# Side-chain changes in a minibinder against YmgB/AriR

A methionine, set among two isoleucines and a lysine on one helix, marks the site studied here on the biofilm development protein YmgB/AriR. All structures were models, and their effects on binding were computed rather than measured.

Target sequence: MQQNTIELDFQTYLQSTGDQYAQEKEVIGIIVKSLIAERGRVTNKAIIMSLIAELESATDIEQLDVLRNCLEIVVGHTPNEDD

Starting 94-residue minibinder: SKPPKMSKKQLLRKFLRAVATFLREIKIKGKIPKEPADELLEVVEIVAKHNPDSPELKKLTKELAEAFKKGDREAIKEILRKIIELILDIFGFN

Modelled complex:
């Protein structure tokens, strides 16, 4: 119950926010679906690296702010990043 | 080198914020943004100091500093990606 449980923890936080972070939820959801399709599994490290790649390629300032918020959500609500 | 109350999680968040700020400012300015670059390097040096068992992080920190000096944007991009991945590994992300 390691990586899948970890992904569930920040997803549980996102579910608790109701309508808040709608764009961030969509971006994270797309990344998670892509990682599952490509690799058959998802990890917080892979989500963070995908967010960094998006930050490197994005040109729209609103999108850059959304991506920064996504990083804060994943890192700030991942309870075992030190484990 | 002397974070009085900064947890591992707080240090990682500080690092990733510095990365995001740097990447955002380089897009806005169209050139390497000196103050965000200096802050990013400073945070990387703090992480390296807290993890002396990682000679690769020490090496990459020096390479990042040199790439900033040269203004080599492709080297910065490549080195920064390696540093991010290594720091995530050090902080237990796998």
């Amino acid at each position: 119950m390691q990586q899948n449980t970890i992904e569930l923890d920040f997803q549980t936080y996102l579910q608790s926010t109701g309508d808040q972070y709608a764009q961030e939820k969509e971006v994270i959801g797309i990344i998670v679906k892509s990682l599952i399709a490509e690799r058959g599994r998802v990890t917080n490290k892979a989500i963070i690296m995908s967010l960094i790649a998006e930050l490197e390629s994005a040109t729209d300032i609103e999108q850059l702010d959304v991506l920064r918020n996504c990083l804060e959500i994943v890192v700030g609500h991942t309870p075992n990043e030190d484990d | 080198s002397k974070p009085p109350k900064m947890s591992k999680k707080q240090l990682l968040r500080k690092f990733l914020r510095a990365v995001a700020t740097f990447l955002r400012e380089i897009k806005i300015k169209g050139k390497i943004p000196k103050e965000p670059a200096d802050e990013l390097l400073e945070v990387v040096e703090i992480v390296a100091k807290h993890n002396p068992d990682s000679p690769e992080l020490k090496k990459l920190t020096k390479e990042l500093a040199e790439a900033f000096k040269k203004g080599d944007r492709e080297a910065i991009k490549e080195i920064l990606r390696k540093i991010i991945e290594l720091i995530l590994d050090i902080f237990g992300f796998n």

Binder helix 1 ran past target Val75, Glu72, Asp65 and Leu55, while helix 4 covered target Lys45, Ile48, Met49 and Ile52. Each round altered the best design so far, called the parent.

## Helix 1 and the terminal loop

Round 1 put tyrosine in place of binder Leu12, which rested on target Val75, and lysine in place of binder Arg17, which formed a salt bridge with target Glu72. The pair was predicted to bind more weakly and was dropped. Tyrosine still met Val75, but lysine only grazed Glu72. This round alone could not apportion the loss.

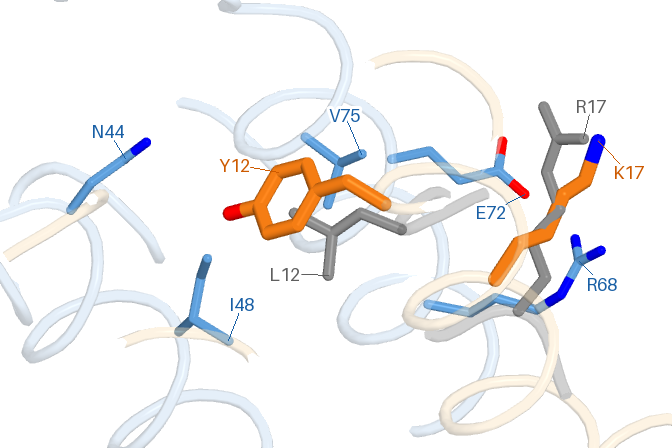
Tyrosine in place of Leu12 and lysine in place of Arg17 near target Val75 and Glu72, with old side chains gray, new ones orange and target residues blue. Here and below, any dashes link polar atoms that lie close in one sampled model; the text follows the consensus of the predictions, so the two can differ.

Round 2 tested lysine in place of binder Leu16, which lightly brushed target Val75. The calculation strongly disfavored it. No reliable bound arrangement emerged, possibly because a charged group was costly to bury against this nonpolar surface.

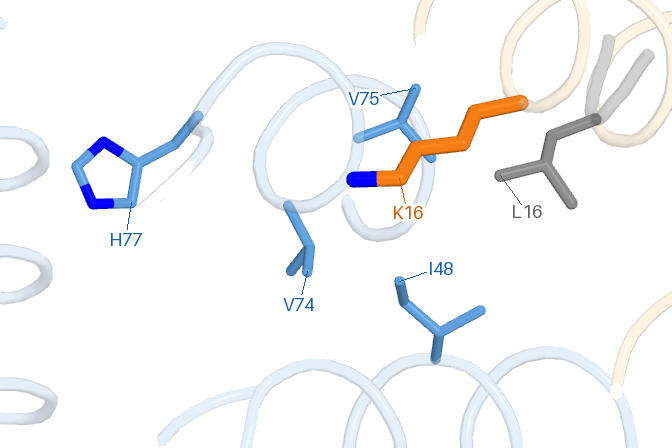
Lysine in place of Leu16, with target Ile48, Val74 and Val75.

Round 3 introduced leucine in place of binder Phe93, a loop residue lying against target Asn44, Lys45 and Ile48. Predicted binding was about the same, and the parent stayed. Leucine touched only Lys45, while binder Leu16 picked up Ile48, suggesting that the aromatic ring was dispensable.

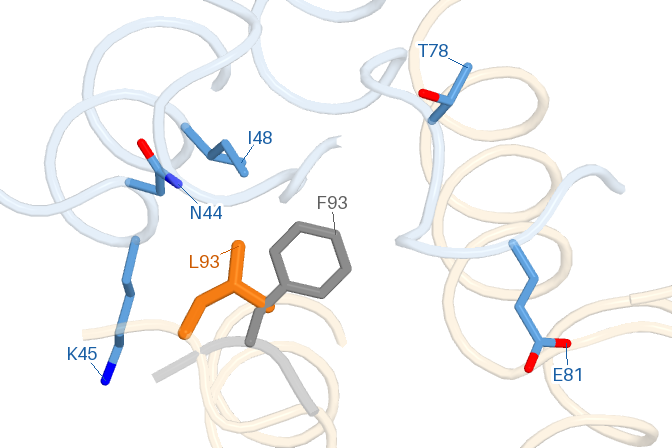
Leucine in place of Phe93, with target Asn44, Lys45 and Ile48.

Round 4 examined lysine in place of binder Arg17, the partner of target Glu72, on its own. By the model, the design was about as likely to bind as the parent, which was retained. The salt bridge again faded to a slight contact, so the loss in round 1 probably owed more to the tyrosine.

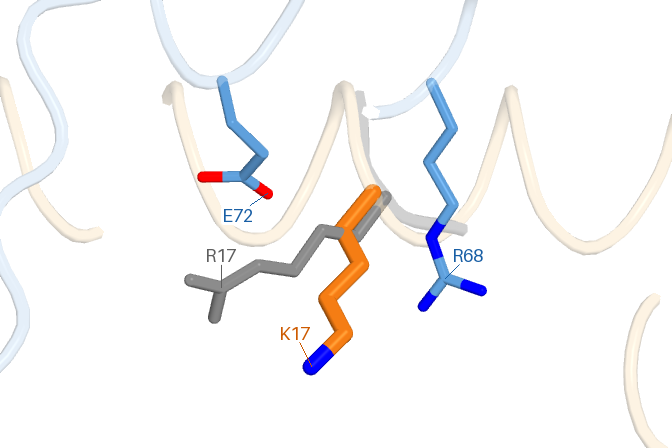
Lysine in place of Arg17, with target Arg68 and Glu72.

Round 5 placed isoleucine in place of binder Lys27, which hydrogen-bonded to the backbone of target Glu56 and Ala58 and leaned on target Ala58 and Leu64. The change was computed to be unfavorable. Isoleucine contacted target Thr59 and Leu64, but lacked an amino group to donate to backbone carbonyls, a likely reason for the loss.

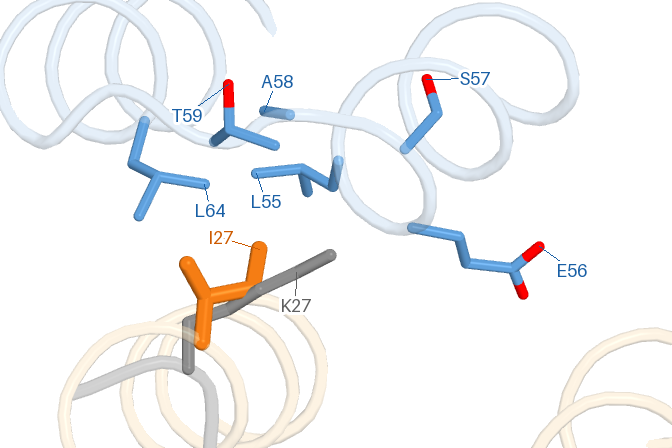
Isoleucine in place of Lys27, with target Glu56, Ala58, Thr59 and Leu64.

## The start of helix 1 and the face of helix 4

Round 6 combined phenylalanine in place of binder Leu12, on target Val75, with glutamate in place of binder Lys77, which grazed target Glu56. This design was less likely to bind, by the model. Phenylalanine reached target Ile48 as well as Val75, and glutamate remained at the fringe of Glu56. Either the ring's bulk or the neighboring negative charges could have been responsible.

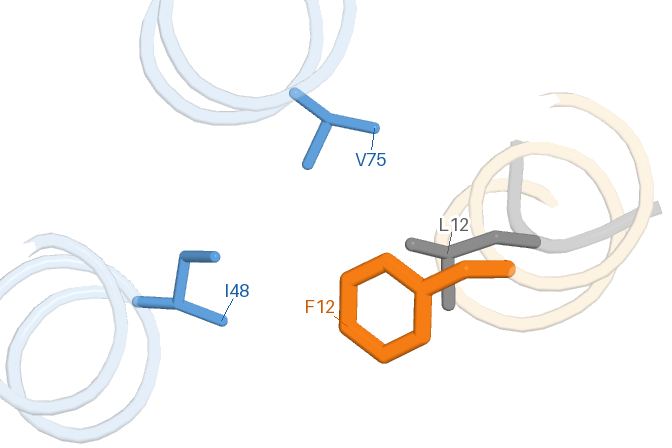
Phenylalanine in place of Leu12, with target Ile48 and Val75.

Round 7 isolated phenylalanine in place of binder Leu12, the neighbor of target Val75. Weaker binding was predicted here too, so the glutamate was not needed to produce a loss. The ring again met Ile48 and Val75, while binder Glu85 stopped packing against target Lys45. Despite its added contact, a rigid ring may have changed how the binder sat.

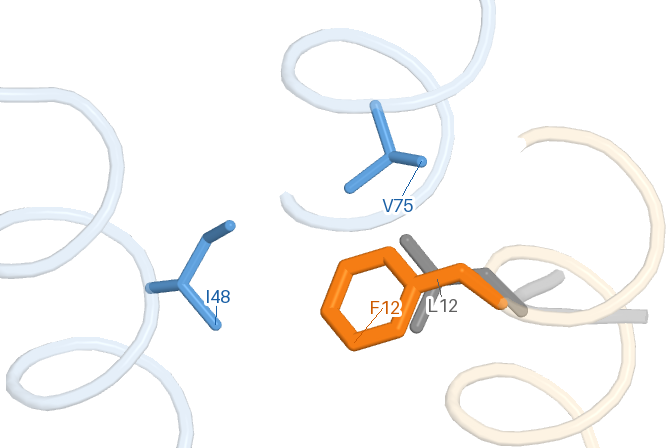
Phenylalanine in place of Leu12 as a single change, with target Ile48 and Val75.

Round 8 paired tyrosine in place of binder Lys9, which lay against target Gly76 and Glu81, with tryptophan in place of binder Glu85, which contacted target Met49 and formed a salt bridge with target Lys45. The calculation disfavored the pair. Tyrosine found no lasting contact, and tryptophan covered Lys45 and Met49 without the salt bridge. Both changes removed a charge that complemented the target, and either could have mattered.

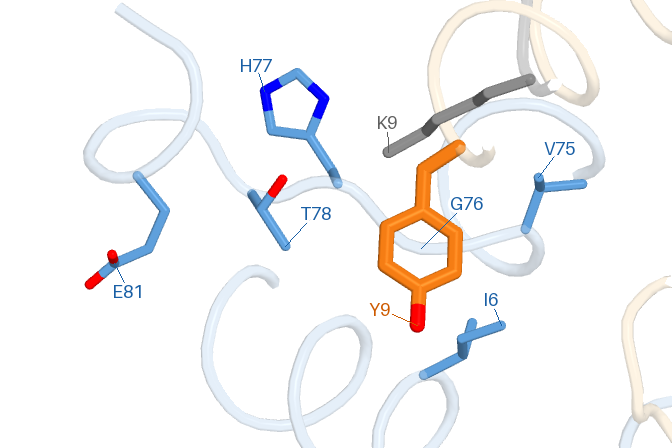
Tyrosine in place of Lys9, with target Val75, Gly76 and Glu81.

Round 9 tried arginine in place of binder Lys77, at the edge of target Glu56. It was computed to be neutral and was not kept. Arginine lay more fully against Glu56, but binder Arg81 already supplied a salt bridge there, perhaps leaving little to gain.

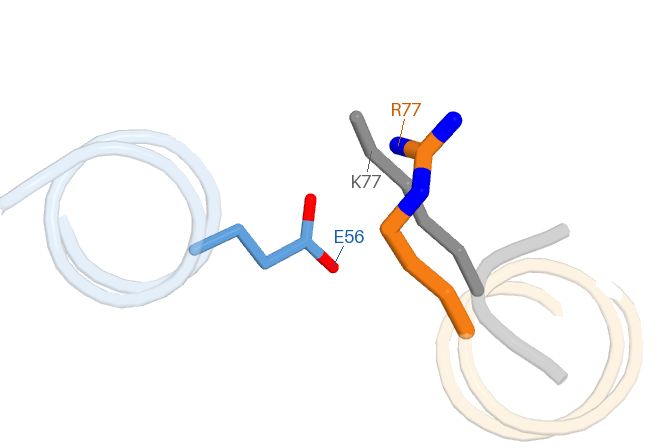
Arginine in place of Lys77, with target Glu56.

## Helix 3 and the length of helix 1

Round 10 put lysine in place of binder Pro55, a helix 3 residue with no persistent target contact. Predicted binding hardly moved, and the parent stood. Lysine also stayed clear of the target, consistent with a position outside the interface.

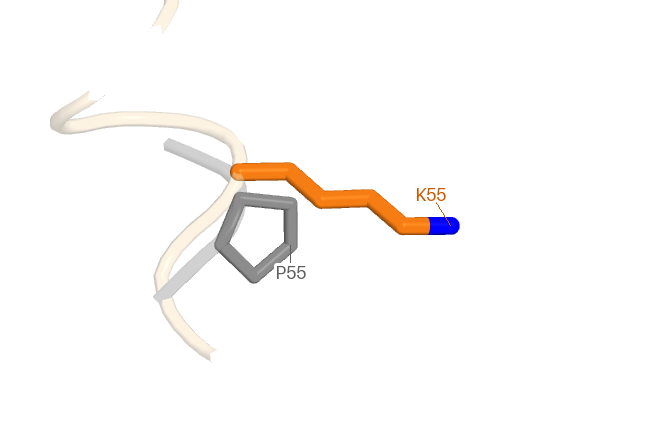
Lysine in place of Pro55, with no target residue near enough to draw.

Round 11 joined tyrosine in place of binder Leu12, on target Val75, with valine in place of binder Leu16, which only brushed that residue. Together they were computed to be unfavorable. Tyrosine left Val75 and hydrogen-bonded to target Asn44, valine met target Ile48 and Val75, and binder Glu85 lost its packing on target Lys45 and Met49. The result fitted a cost for rings at position 12, although valine's share was unknown.

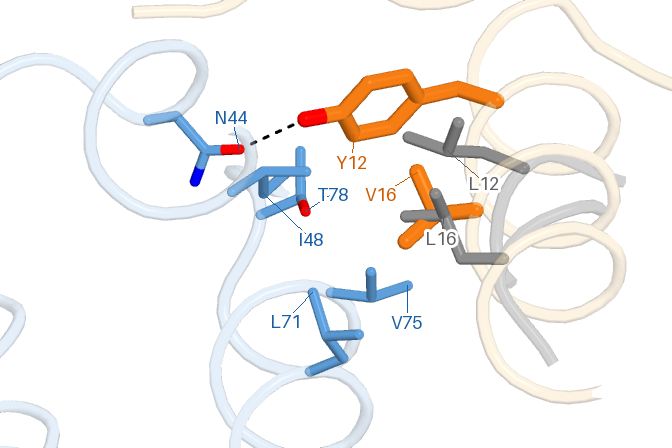
Tyrosine in place of Leu12 and valine in place of Leu16, with target Asn44, Ile48 and Val75.

Round 12 introduced histidine in place of binder Leu23, which sat against target Leu55 and Glu56. The design was predicted to bind more tightly and became the parent. Histidine kept the same neighbors, and binder Lys27 lost its hydrogen bond to the Glu56 backbone, so the contacts did not explain the gain. A polar ring may have suited the boundary between a leucine and an acidic side chain.

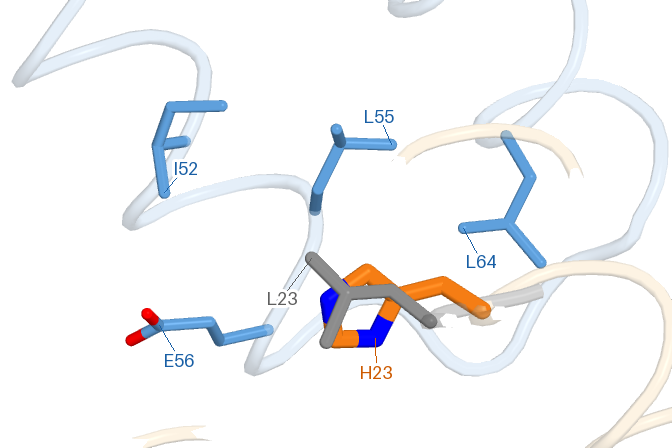
Histidine in place of Leu23, with target Ile52, Leu55 and Glu56.

Round 13 tested methionine in place of binder Leu12, again at target Val75. The calculation favored neither version, so leucine remained. Methionine preserved the Val75 contact, probably because its flexible, nonpolar chain could occupy the space much as leucine did.

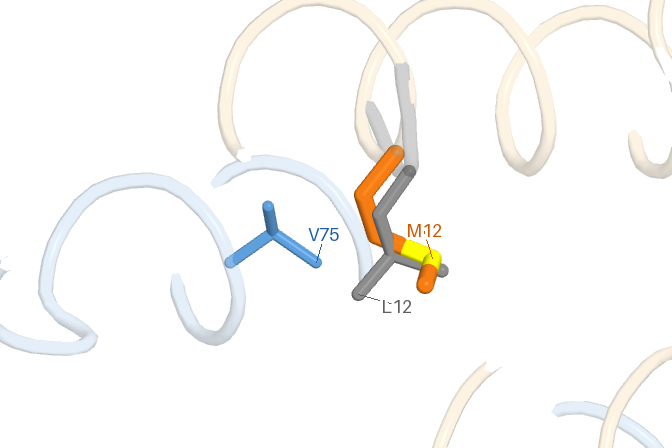
Methionine in place of Leu12, with target Val75.

## The chain ends and the helix 1 and 4 surfaces

Round 14 combined asparagine in place of binder Lys8, which grazed target Glu81, with valine in place of binder Phe93, then lying against target Asn44, Ile48 and Thr78. By the model, this design was more likely to bind, and both changes were carried forward. Asparagine made no lasting contact, and valine met target Asn44 and Lys45. Binder Leu16 gained target Ile48, and binder Lys27 gained hydrogen bonds to the backbone of target Leu55 and Glu56. The binder may have settled more closely, but neither change was tested alone.

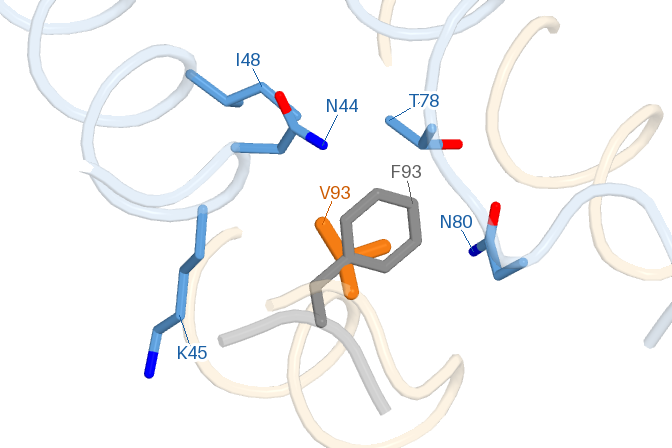
Valine in place of Phe93, with target Asn44, Lys45, Ile48 and Thr78.

Round 15 used isoleucine in place of binder Lys77, now resting on target Glu56, and leucine in place of binder Ile83, which had no stable target contact. The pair was computed to make little difference and was not adopted. Isoleucine still touched Glu56 and leucine stayed off the target, suggesting that position 77 did not require a positive charge.

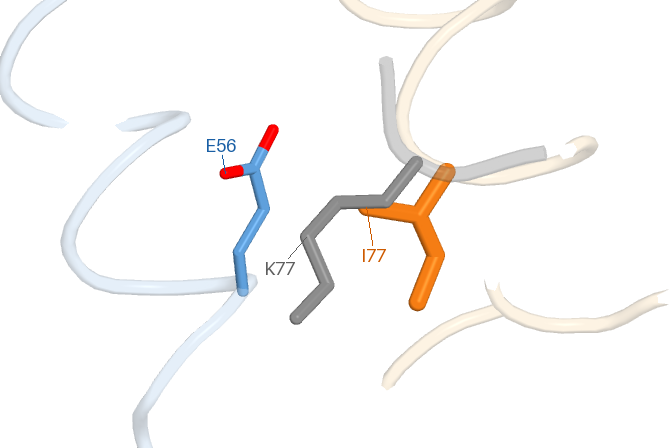
Isoleucine in place of Lys77, with target Glu56.

Round 16 put valine in place of binder Arg24 and tryptophan in place of binder Phe91, which had no regular target contact. Arg24 had touched target Leu64 and formed a salt bridge with target Asp65, close to the like charge of target Arg68. The design was predicted to bind more weakly. Valine kept only Leu64, tryptophan stayed off the target, and binder Lys27 lost its hydrogen bonds to the target backbone. These polar losses plausibly outweighed any relief from repulsion, though the changes were not separated.

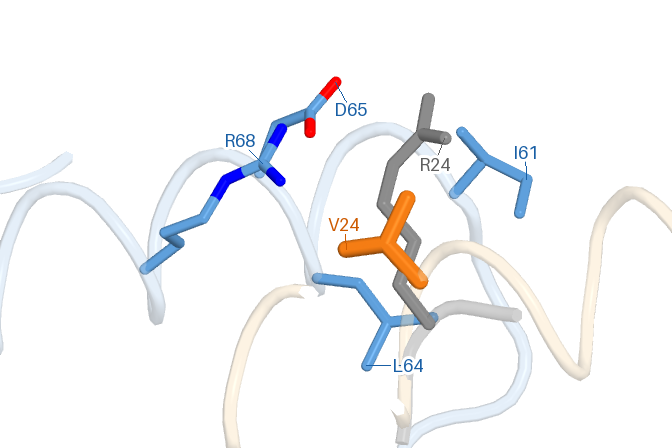
Valine in place of Arg24, with target Leu64, Asp65 and Arg68.

Round 17 paired valine in place of binder Ile84, which lay on target Met49 and Ile52, with serine in place of binder Gly92, a loop residue without lasting target contact. The design was about as likely to bind, by the model, and the parent was kept. Serine stayed clear of the target, while valine retained both neighbors, apparently supplying enough nonpolar surface despite its smaller size.

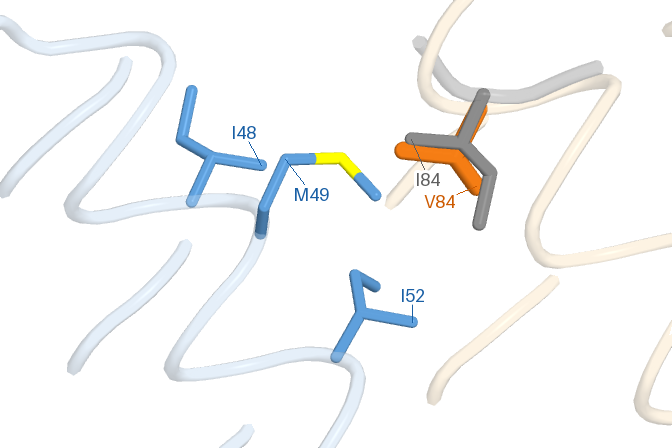
Valine in place of Ile84, with target Ile48, Met49 and Ile52.

## Helix 2 and the Val75 patch

Round 18 tried arginine in place of binder Glu39, a helix 2 residue that did not engage the target. The charge reversal was computed to be neutral and was set aside. Arginine made no steady contact either, probably lying too far away to matter.

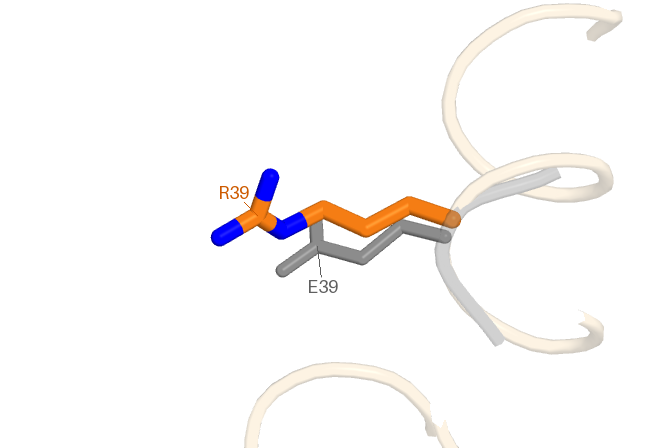
Arginine in place of Glu39, with the old binder laid onto the new pose and no target residue near enough to draw.

Round 19 tested histidine in place of binder Leu12, on target Val75. The design was far less likely to bind, by the model. Histidine still touched Val75, so the contacts alone did not account for the drop. It may have added the cost of burying polar atoms to the poor fit inferred for other rings there.

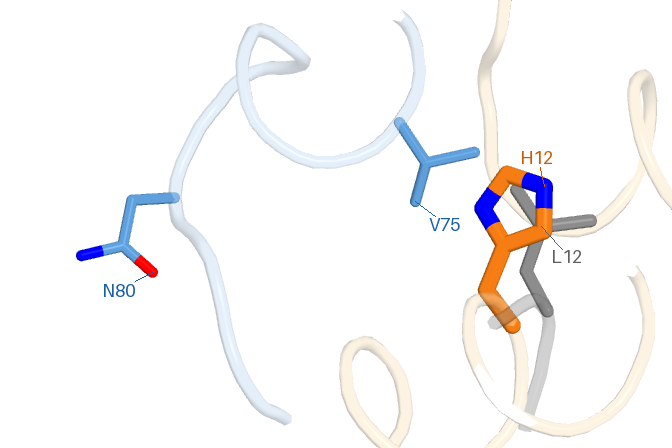
Histidine in place of Leu12, with target Val75 and Asn80.

## The whole interface

The best design came from round 14. It carried asparagine in place of Lys8, histidine in place of Leu23 and valine in place of Phe93. It was predicted to bind far more tightly than the starting design, with a confidently modeled interface.

Final sequence: SKPPKMSNKQLLRKFLRAVATFHREIKIKGKIPKEPADELLEVVEIVAKHNPDSPELKKLTKELAEAFKKGDREAIKEILRKIIELILDIFGVN

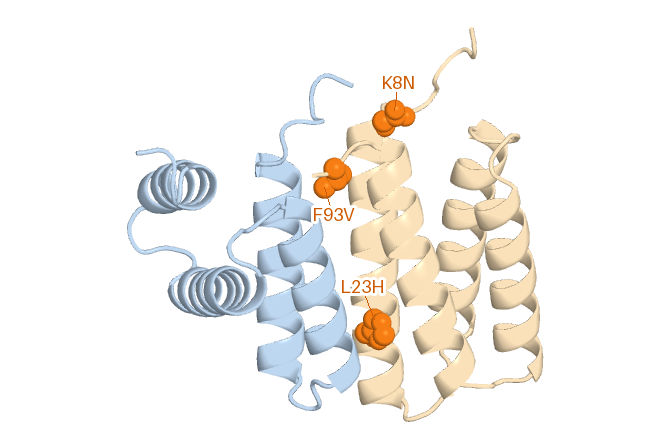
The final complex, with the target pale blue, the binder pale orange and side chains that differ from the start as orange spheres.

The predictions favored nonpolar, ring-free side chains against target Val75 and Ile48: leucine or methionine at binder position 12, and leucine at 16. Target Met49 and Ile52 accepted isoleucine or valine at binder position 84, beside binder Leu88, which was never varied. Histidine was preferred to leucine at binder position 23, against target Leu55 and Glu56. Valine at binder position 93 was favored in company with asparagine at 8.

Around these contacts, the calculation favored keeping binder Lys27 to donate hydrogen bonds to the target backbone. Paired changes gave less direct support for binder Arg24 opposite target Asp65, binder Glu85 opposite target Lys45, and binder Lys9 near target Glu81. Binder positions 17, 39, 55 and 77 appeared more tolerant. By the predictions, the features to avoid were a ring at binder position 12, a positive charge at 16, and a nonpolar replacement for the hydrogen-bond donor at 27.